# Nanobody substitutions against a glutaredoxin domain-containing protein

This site on a glutaredoxin domain-containing protein from Microthrixaceae posed a mixed chemical problem. Hydrophobic side chains lay among numerous carboxylates, so a binder had to cover nonpolar surface without stranding charges away from water or a polar partner.

Target sequence: MSDHHPPHAEAQSQDPAEVDDTERFVEFYWRPGCPFCMSLKHGLARAGIEMLPFNIWDDQRAADTVRSAAGGNETVPTVGFGGDFLVNPRPAEVLNLIATHDPEWAAELLGAETSKRRWFKRG

Starting nanobody (VHH): QVQLVETGGGLVQAGGSLRLSCAASGSTFSNYNMGWFRQAPGKEREFVATIRPRRGKTYYADSVKGRFTISRDNGKNMVYLQMHSLKPEDTAIYYCAAGPGAGRFTEDSVDYWGQGTQVTVSS

Folding the sequences together gives this model.
Amino acid sequence: MSDHHPPHAEAQSQDPAEVDDTERFVEFYWRPGCPFCMSLKHGLARAGIEMLPFNIWDDQRAADTVRSAAGGNETVPTVGFGGDFLVNPRPAEVLNLIATHDPEWAAELLGAETSKRRWFKRG
Amino acid sequence: QVQLVETGGGLVQAGGSLRLSCAASGSTFSNYNMGWFRQAPGKEREFVATIRPRRGKTYYADSVKGRFTISRDNGKNMVYLQMHSLKPEDTAIYYCAAGPGAGRFTEDSVDYWGQGTQVTVSS
Repeated sequence: MSDHHPPHAEAQSQDPAEVDDTERFVEFYWRPGCPFCMSLKHGLARAGIEMLPFNIWDDQRAADTVRSAAGGNETVPTVGFGGDFLVNPRPAEVLNLIATHDPEWAAELLGAETSKRRWFKRG
Repeated sequence: QVQLVETGGGLVQAGGSLRLSCAASGSTFSNYNMGWFRQAPGKEREFVATIRPRRGKTYYADSVKGRFTISRDNGKNMVYLQMHSLKPEDTAIYYCAAGPGAGRFTEDSVDYWGQGTQVTVSS
């Protein structure tokens, strides 16, 4: 009989071998002056997709990551999630990548989008 | 360019406490997984603790749970490791580490390492 206290969400009790989640961000690789980067940034924001931005001009390892993903070029925007990368994606493609690795997060994102349309929010 | 510099190591009696600090340079510190690894003489480097970007979830090796606390101050670009109830087996060089935020935090995923600071726990 343990506690009737509602547990605090996920006290950090797991060992490092089991840590491969779980904060729900995509990696967003960009550079200053990139119009496609700004367009995707806005599209992801509208979709409720939180991003960790990496400016490839300021971070050599970020640039290296993009080169590996883009076949040797520093093509941005590039989005990473779950160890996979998308070069110059549309927001829908980013949602599909999220769904591959974190289906619950993708469902939450789609549910929030549908609720903004109101007709879906049946009660 | 991310650079990591550890301070706060030293000699302490068993049962004592130390606080390690890691100063990070670079404009994107807040988007990194930050953590600590340690290496005792004659042993492989092992994971100690990590703190995720943004929401700051923390994860610990079983050997340090309940005794060590990792924290970060993104405004000062600092990561801390508060160590209590130190044991002789905690003797090691402690390394600050940074890696991309959306993946596992393992030695292979670390992008940037500090130079290390020695912690010696005497009986």

Structures and binding effects alike were evaluated computationally, not measured. Numbering is sequential along each chain, not by an antibody scheme. Each round modified the incumbent, the best design up to that point.

## Round 1: p.Lys57Arg + p.Ala102Gly

The effect of p.Lys57Arg + p.Ala102Gly on predicted binding was neutral, and the incumbent stayed. In CDR2, Lys57 had rested against target Glu23, whereas arginine only grazed target Asp21 and Thr22. In CDR3, Gly102 kept the backbone hydrogen bond to target Glu27 but lost alanine's packing there. Binder Pro100 moved against that glutamate, perhaps compensating.

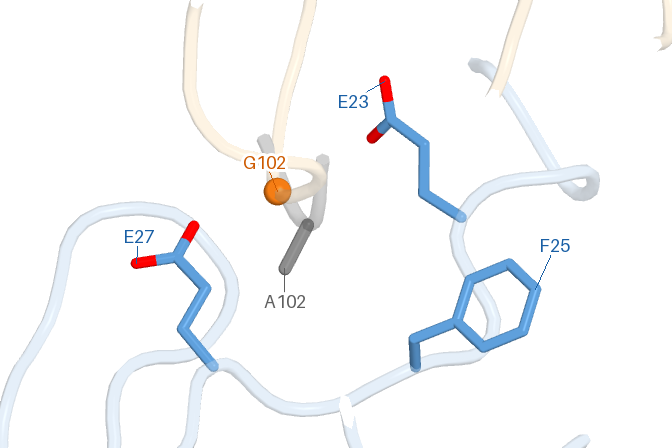
p.Ala102Gly, with the old side chain gray, the new orange, and target Glu23, Phe25 and Glu27 blue. Only one of the repeated predictions is pictured each time, with dashes for its possible hydrogen bonds; only those that persist from model to model count as bonds in the text.

## Round 2: p.Asn31Gln + p.Arg55Ala

After p.Asn31Gln + p.Arg55Ala, predicted affinity was lower, and the pair was dropped. CDR1 Asn31 had lain against target Leu52, Pro53 and Phe54, hydrogen-bonding to the proline's backbone. CDR2 Arg55 had formed a salt bridge with target Glu50. The variant could not be placed reliably, and either substitution could have been responsible.

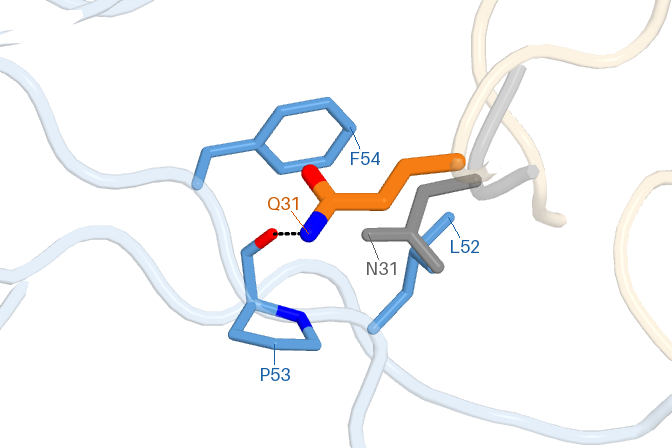
p.Asn31Gln with target Leu52, Pro53 and Phe54.

## Round 3: p.Gly101Pro

With p.Gly101Pro, modelled binding improved over the incumbent, and the substitution was kept. CDR3 Gly101 had only skimmed target Glu27, Leu52 and Phe54, while proline packed against them. Its ring probably filled space over the hydrophobic patch and may have stiffened the loop. In the shifted pose, binder Arg55 reached target Phe25, although binder Pro53 and Ala102 lost packing.

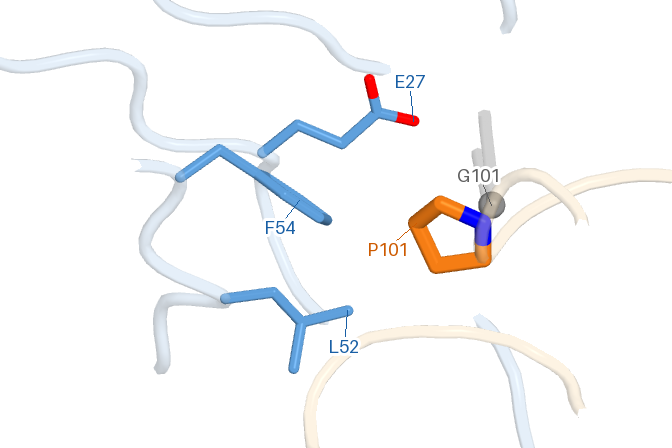
p.Gly101Pro with target Glu27, Leu52 and Phe54.

## Round 4: p.Asn31Gln + p.Tyr59Ser

Introduced into the incumbent, p.Asn31Gln + p.Tyr59Ser produced a large loss in predicted binding and was discarded. No dependable pose emerged. CDR2 Tyr59 had lacked a stable contact, whereas Asn31 had bonded to the backbone of target Pro53. Glutamine's extra methylene may have misplaced the amide, but that substitution was not tested alone.

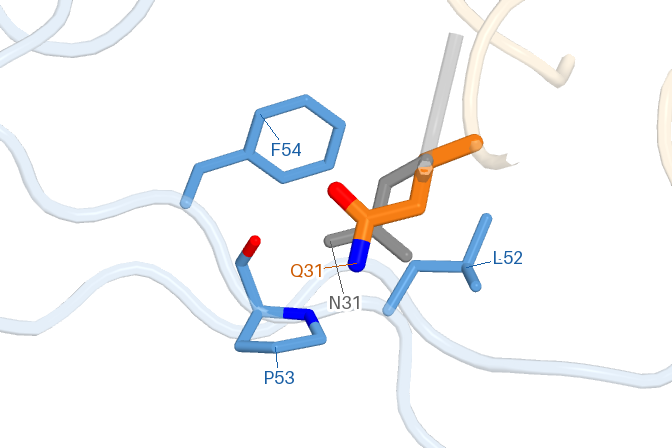
p.Asn31Gln beside target Leu52, Pro53 and Phe54.

## Round 5: p.Tyr32Phe + p.Pro53Asn

The effect of p.Tyr32Phe + p.Pro53Asn on computed binding was strongly detrimental, so neither was kept. CDR1 Tyr32 had packed against target Phe54, Asp59 and Arg61, hydrogen-bonding to the charged pair, while CDR2 Pro53 had merely brushed target Leu52. Losing the tyrosine hydroxyl was a plausible cause, though the new pose was uncertain and replacing proline could also have loosened CDR2.

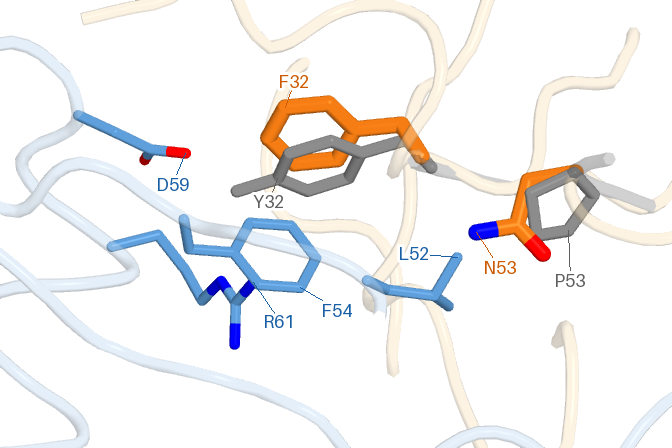
p.Tyr32Phe + p.Pro53Asn overlaid on the earlier pose, with target Leu52, Phe54, Asp59 and Arg61.

## Round 6: p.Tyr32Gly + p.Pro53Trp

After p.Tyr32Gly + p.Pro53Trp, expected affinity was far lower, and the incumbent stood. Glycine removed both the ring that met target Phe54 and the hydroxyl available to target Asp59. Tryptophan may also have crowded the space near target Leu52, but there was no trustworthy structure to confirm this.

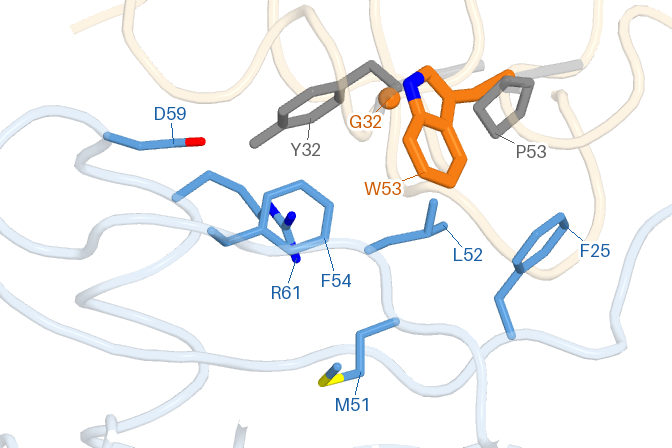
p.Tyr32Gly + p.Pro53Trp overlaid on the earlier pose, with target Phe25, Leu52, Phe54 and Asp59.

## Round 7: p.Pro100His

With p.Pro100His, predicted binding improved, giving a new incumbent. CDR3 Pro100 had made no consistent contact. Histidine lay against target Glu27 and hydrogen-bonded to target Tyr29, suggesting that a longer, polar side chain suited this strand. As the pose adjusted, target Arg61 lost its contacts with binder Tyr32 and gained a bond to the backbone of binder Asp111.

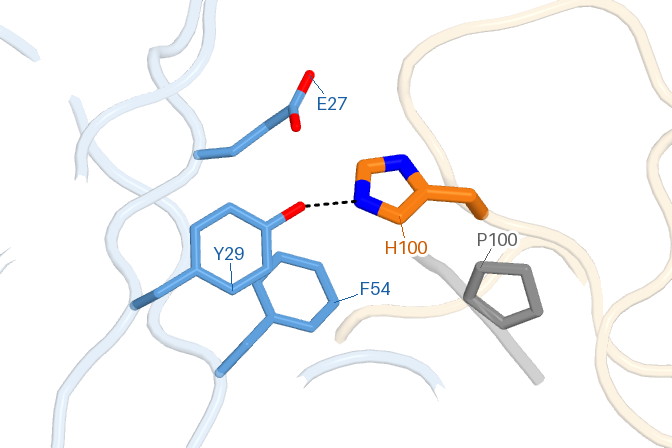
p.Pro100His with target Glu27, Tyr29 and Phe54.

## Round 8: p.Arg55Gln + p.Gly103His

Introduced into the incumbent, p.Arg55Gln + p.Gly103His produced a gain in modelled binding, and both were carried forward. Arg55 had by then packed against target Glu23, which glutamine scarcely reached. CDR3 Gly103 had grazed target Val19, and histidine found no stable partner. These local contacts did not explain the gain, though the altered pose brought binder Tyr59 onto target Val19.

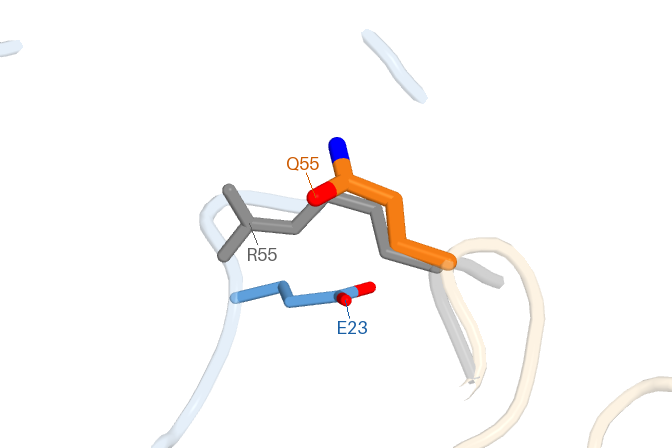
p.Arg55Gln near target Glu23, with the old binder overlaid on the new pose.

## Round 9: p.Asp108Leu + p.Tyr112Ile

The effect of p.Asp108Leu + p.Tyr112Ile on predicted binding was severely detrimental, and this CDR3 pair was rejected. Neither residue at position 108 steadily engaged the target. Tyr112 had hydrogen-bonded to target Asp59 and the backbone of target Gln60 and Arg61. Isoleucine kept only the packing against that arginine, so the missing polar contacts probably mattered. Binder Ser27, Thr28 and Tyr59 also lost hydrogen bonds.

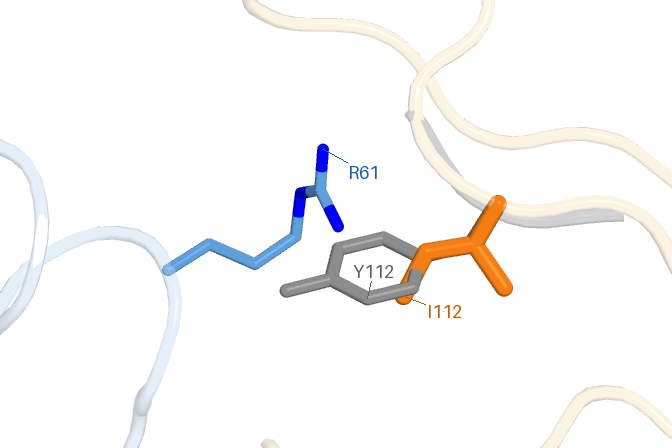
p.Tyr112Ile near target Arg61, with the old binder overlaid on the new pose.

## Round 10: p.Ala102Gly

After p.Ala102Gly, computed affinity was lower, so alanine stayed. It had packed against target Glu27, whereas glycine only skimmed target Val19 and Phe25. Binder Tyr59 also lost its hold on target Val19 and Asp21. The methyl group apparently helped seat CDR3. In round 1, different neighbours or the accompanying substitution may have masked its removal.

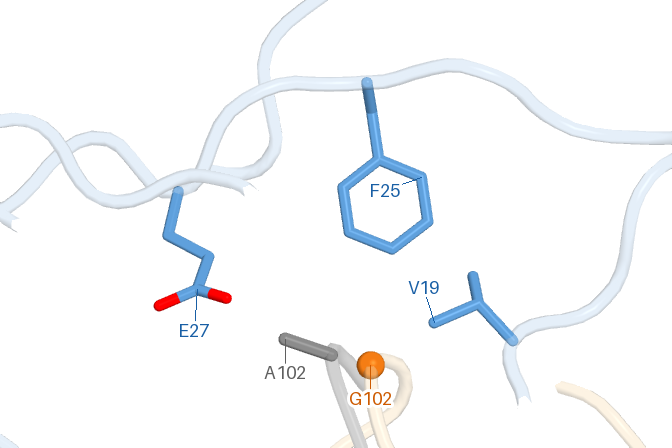
p.Ala102Gly with target Val19, Phe25 and Glu27.

## Round 11: p.Tyr32Ser

With p.Tyr32Ser, predicted binding deteriorated sharply versus the incumbent, which was retained. Tyrosine had packed against target Phe54 and Asp59 and bonded to the latter. Serine made no lasting contact, presumably because its hydroxyl could not span the distance. This round isolated the importance of Tyr32.

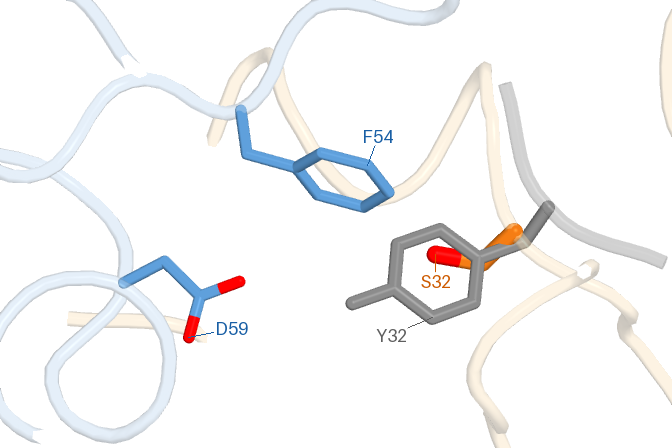
p.Tyr32Ser with target Phe54 and Asp59.

## Round 12: p.Asp111Asn + p.Tyr112Ser

Introduced into the incumbent, p.Asp111Asn + p.Tyr112Ser produced a large loss in expected binding and was set aside. Asparagine removed the charge behind a salt bridge to target Arg61, and serine removed the long aromatic side chain that reached target Asp59, Gln60 and Arg61. The pose was unresolved, but round 9 made the tyrosine the likelier cause.

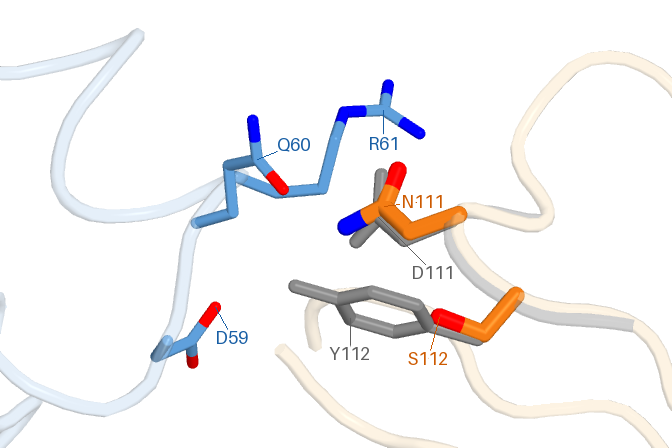
p.Asp111Asn + p.Tyr112Ser overlaid on the earlier pose, with target Asp59, Gln60 and Arg61.

## Round 13: p.Gln55Arg

The effect of p.Gln55Arg on modelled binding was neutral, and glutamine remained. It had lightly touched target Glu23, and arginine likewise only brushed target Thr22 and Glu23, forming no salt bridge. This reversion suggested that round 8 owed more to His103.

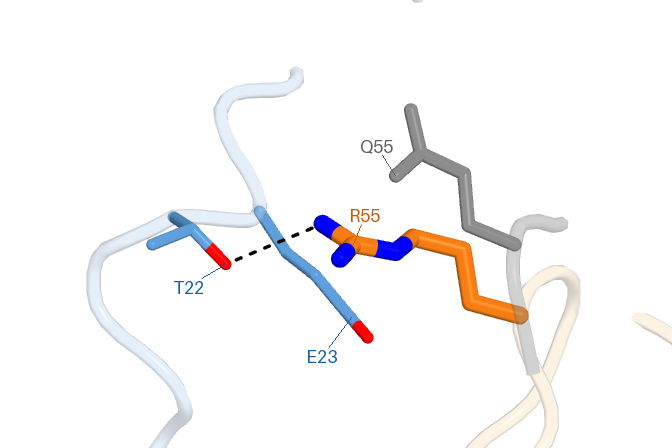
p.Gln55Arg with target Thr22 and Glu23.

## Round 14: p.Arg104Lys + p.Thr106Ile

After p.Arg104Lys + p.Thr106Ile, predicted affinity was about the same, and neither CDR3 substitution was adopted. Lysine preserved arginine's packing against target Glu18 and added a salt bridge, while isoleucine lost threonine's faint contact with target Ala17 and Glu18. Binder Tyr59 lost its bond to target Asp21, possibly cancelling any benefit.

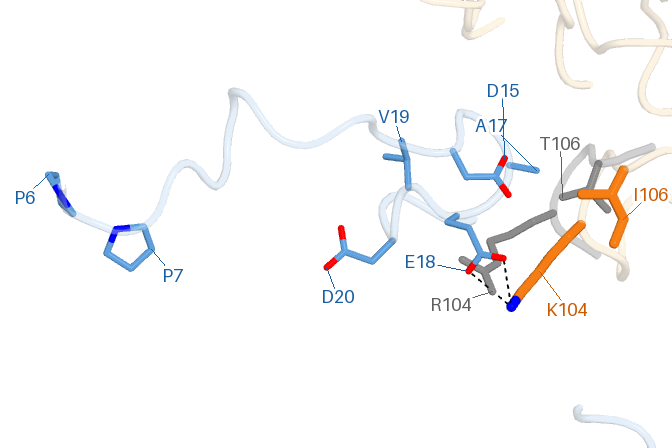
p.Arg104Lys + p.Thr106Ile with target residues including Ala17, Glu18 and Val19.

## Round 15: p.His100Arg + p.Asp111Asn

With p.His100Arg + p.Asp111Asn, computed binding improved over the incumbent, and both were kept. Arg100 gave up histidine's contacts with target Tyr29 and Phe54, stayed against target Glu27 and reached target Phe85. Asn111 lost the salt bridge to target Arg61 but retained the packing and backbone hydrogen bond. The backbones of binder Arg54 and Gln55 gained bonds to target Glu23. A more positive binder may have suited this acidic surface, though neither substitution could be credited alone.

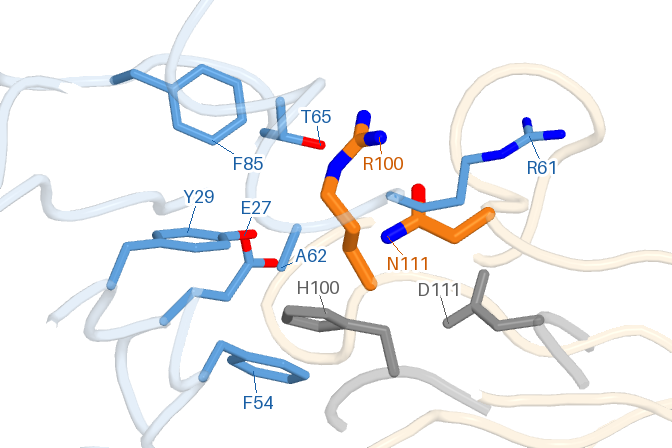
p.His100Arg + p.Asp111Asn with target Glu27, Tyr29, Phe54, Arg61 and Phe85.

## Round 16: p.Asn31Tyr + p.Pro53Gly

Introduced into the incumbent, p.Asn31Tyr + p.Pro53Gly produced a steep loss in predicted binding and was dropped. Binder Asn31 had contacted target Leu52 and Phe54 and bonded to the intervening backbone, while binder Pro53 had covered target Phe25 and Leu52. Tyrosine may have been too bulky and glycine too flexible, but no reliable pose was obtained.

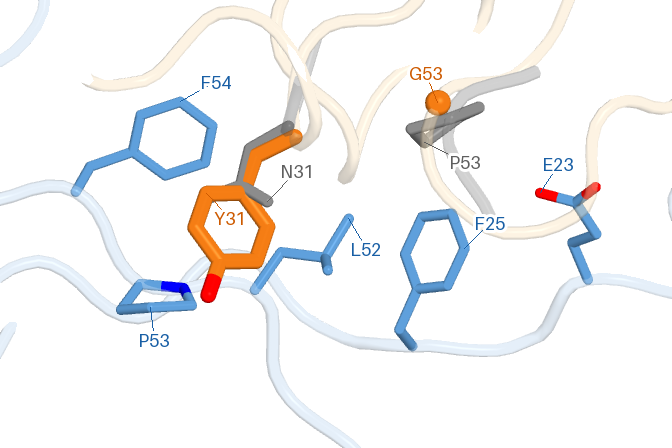
p.Asn31Tyr + p.Pro53Gly overlaid on the earlier pose, with target Phe25, Leu52, Pro53 and Phe54.

## The resulting design

The round 15 design was best overall, with far better predicted binding than the start. It carried p.Arg55Gln + p.Pro100Arg + p.Gly101Pro + p.Gly103His + p.Asp111Asn.

Final sequence: QVQLVETGGGLVQAGGSLRLSCAASGSTFSNYNMGWFRQAPGKEREFVATIRPRQGKTYYADSVKGRFTISRDNGKNMVYLQMHSLKPEDTAIYYCAAGRPAHRFTEDSVNYWGQGTQVTVSS

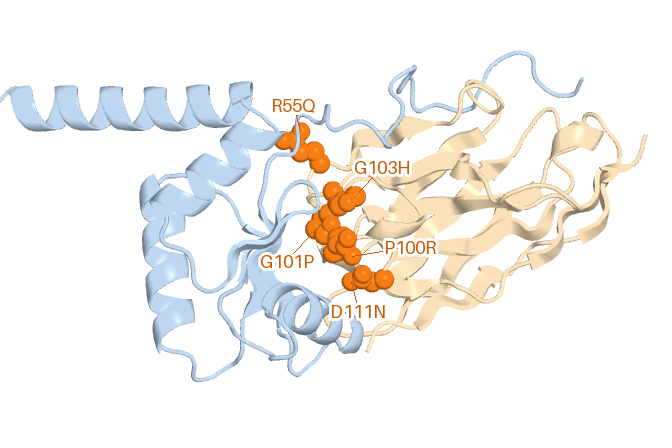
The final complex, with the target pale blue, the binder pale orange and side chains differing from the start as orange spheres.

## What this target wants

The predictions favored compact nonpolar residues against the target's strands: binder Pro101 over target Phe25, Leu52 and Phe54, and binder Ala102 beside target Glu27. At binder position 100, they preferred a longer polar or cationic side chain to proline.

They also favored binder Tyr32 and Tyr112, whose rings supplied packing while their hydroxyls could reach target Asp59. Binder Asn31 offered a short amide to the target backbone, and CDR2 met target Asp21, Glu23 and Glu50 with arginines and backbone hydrogen bonds. Binder positions 55 and 111 did not need a charge.

The changes to avoid were shrinking Tyr32 or Ala102 and, on evidence from paired substitutions only, replacing Asn31 or Tyr112.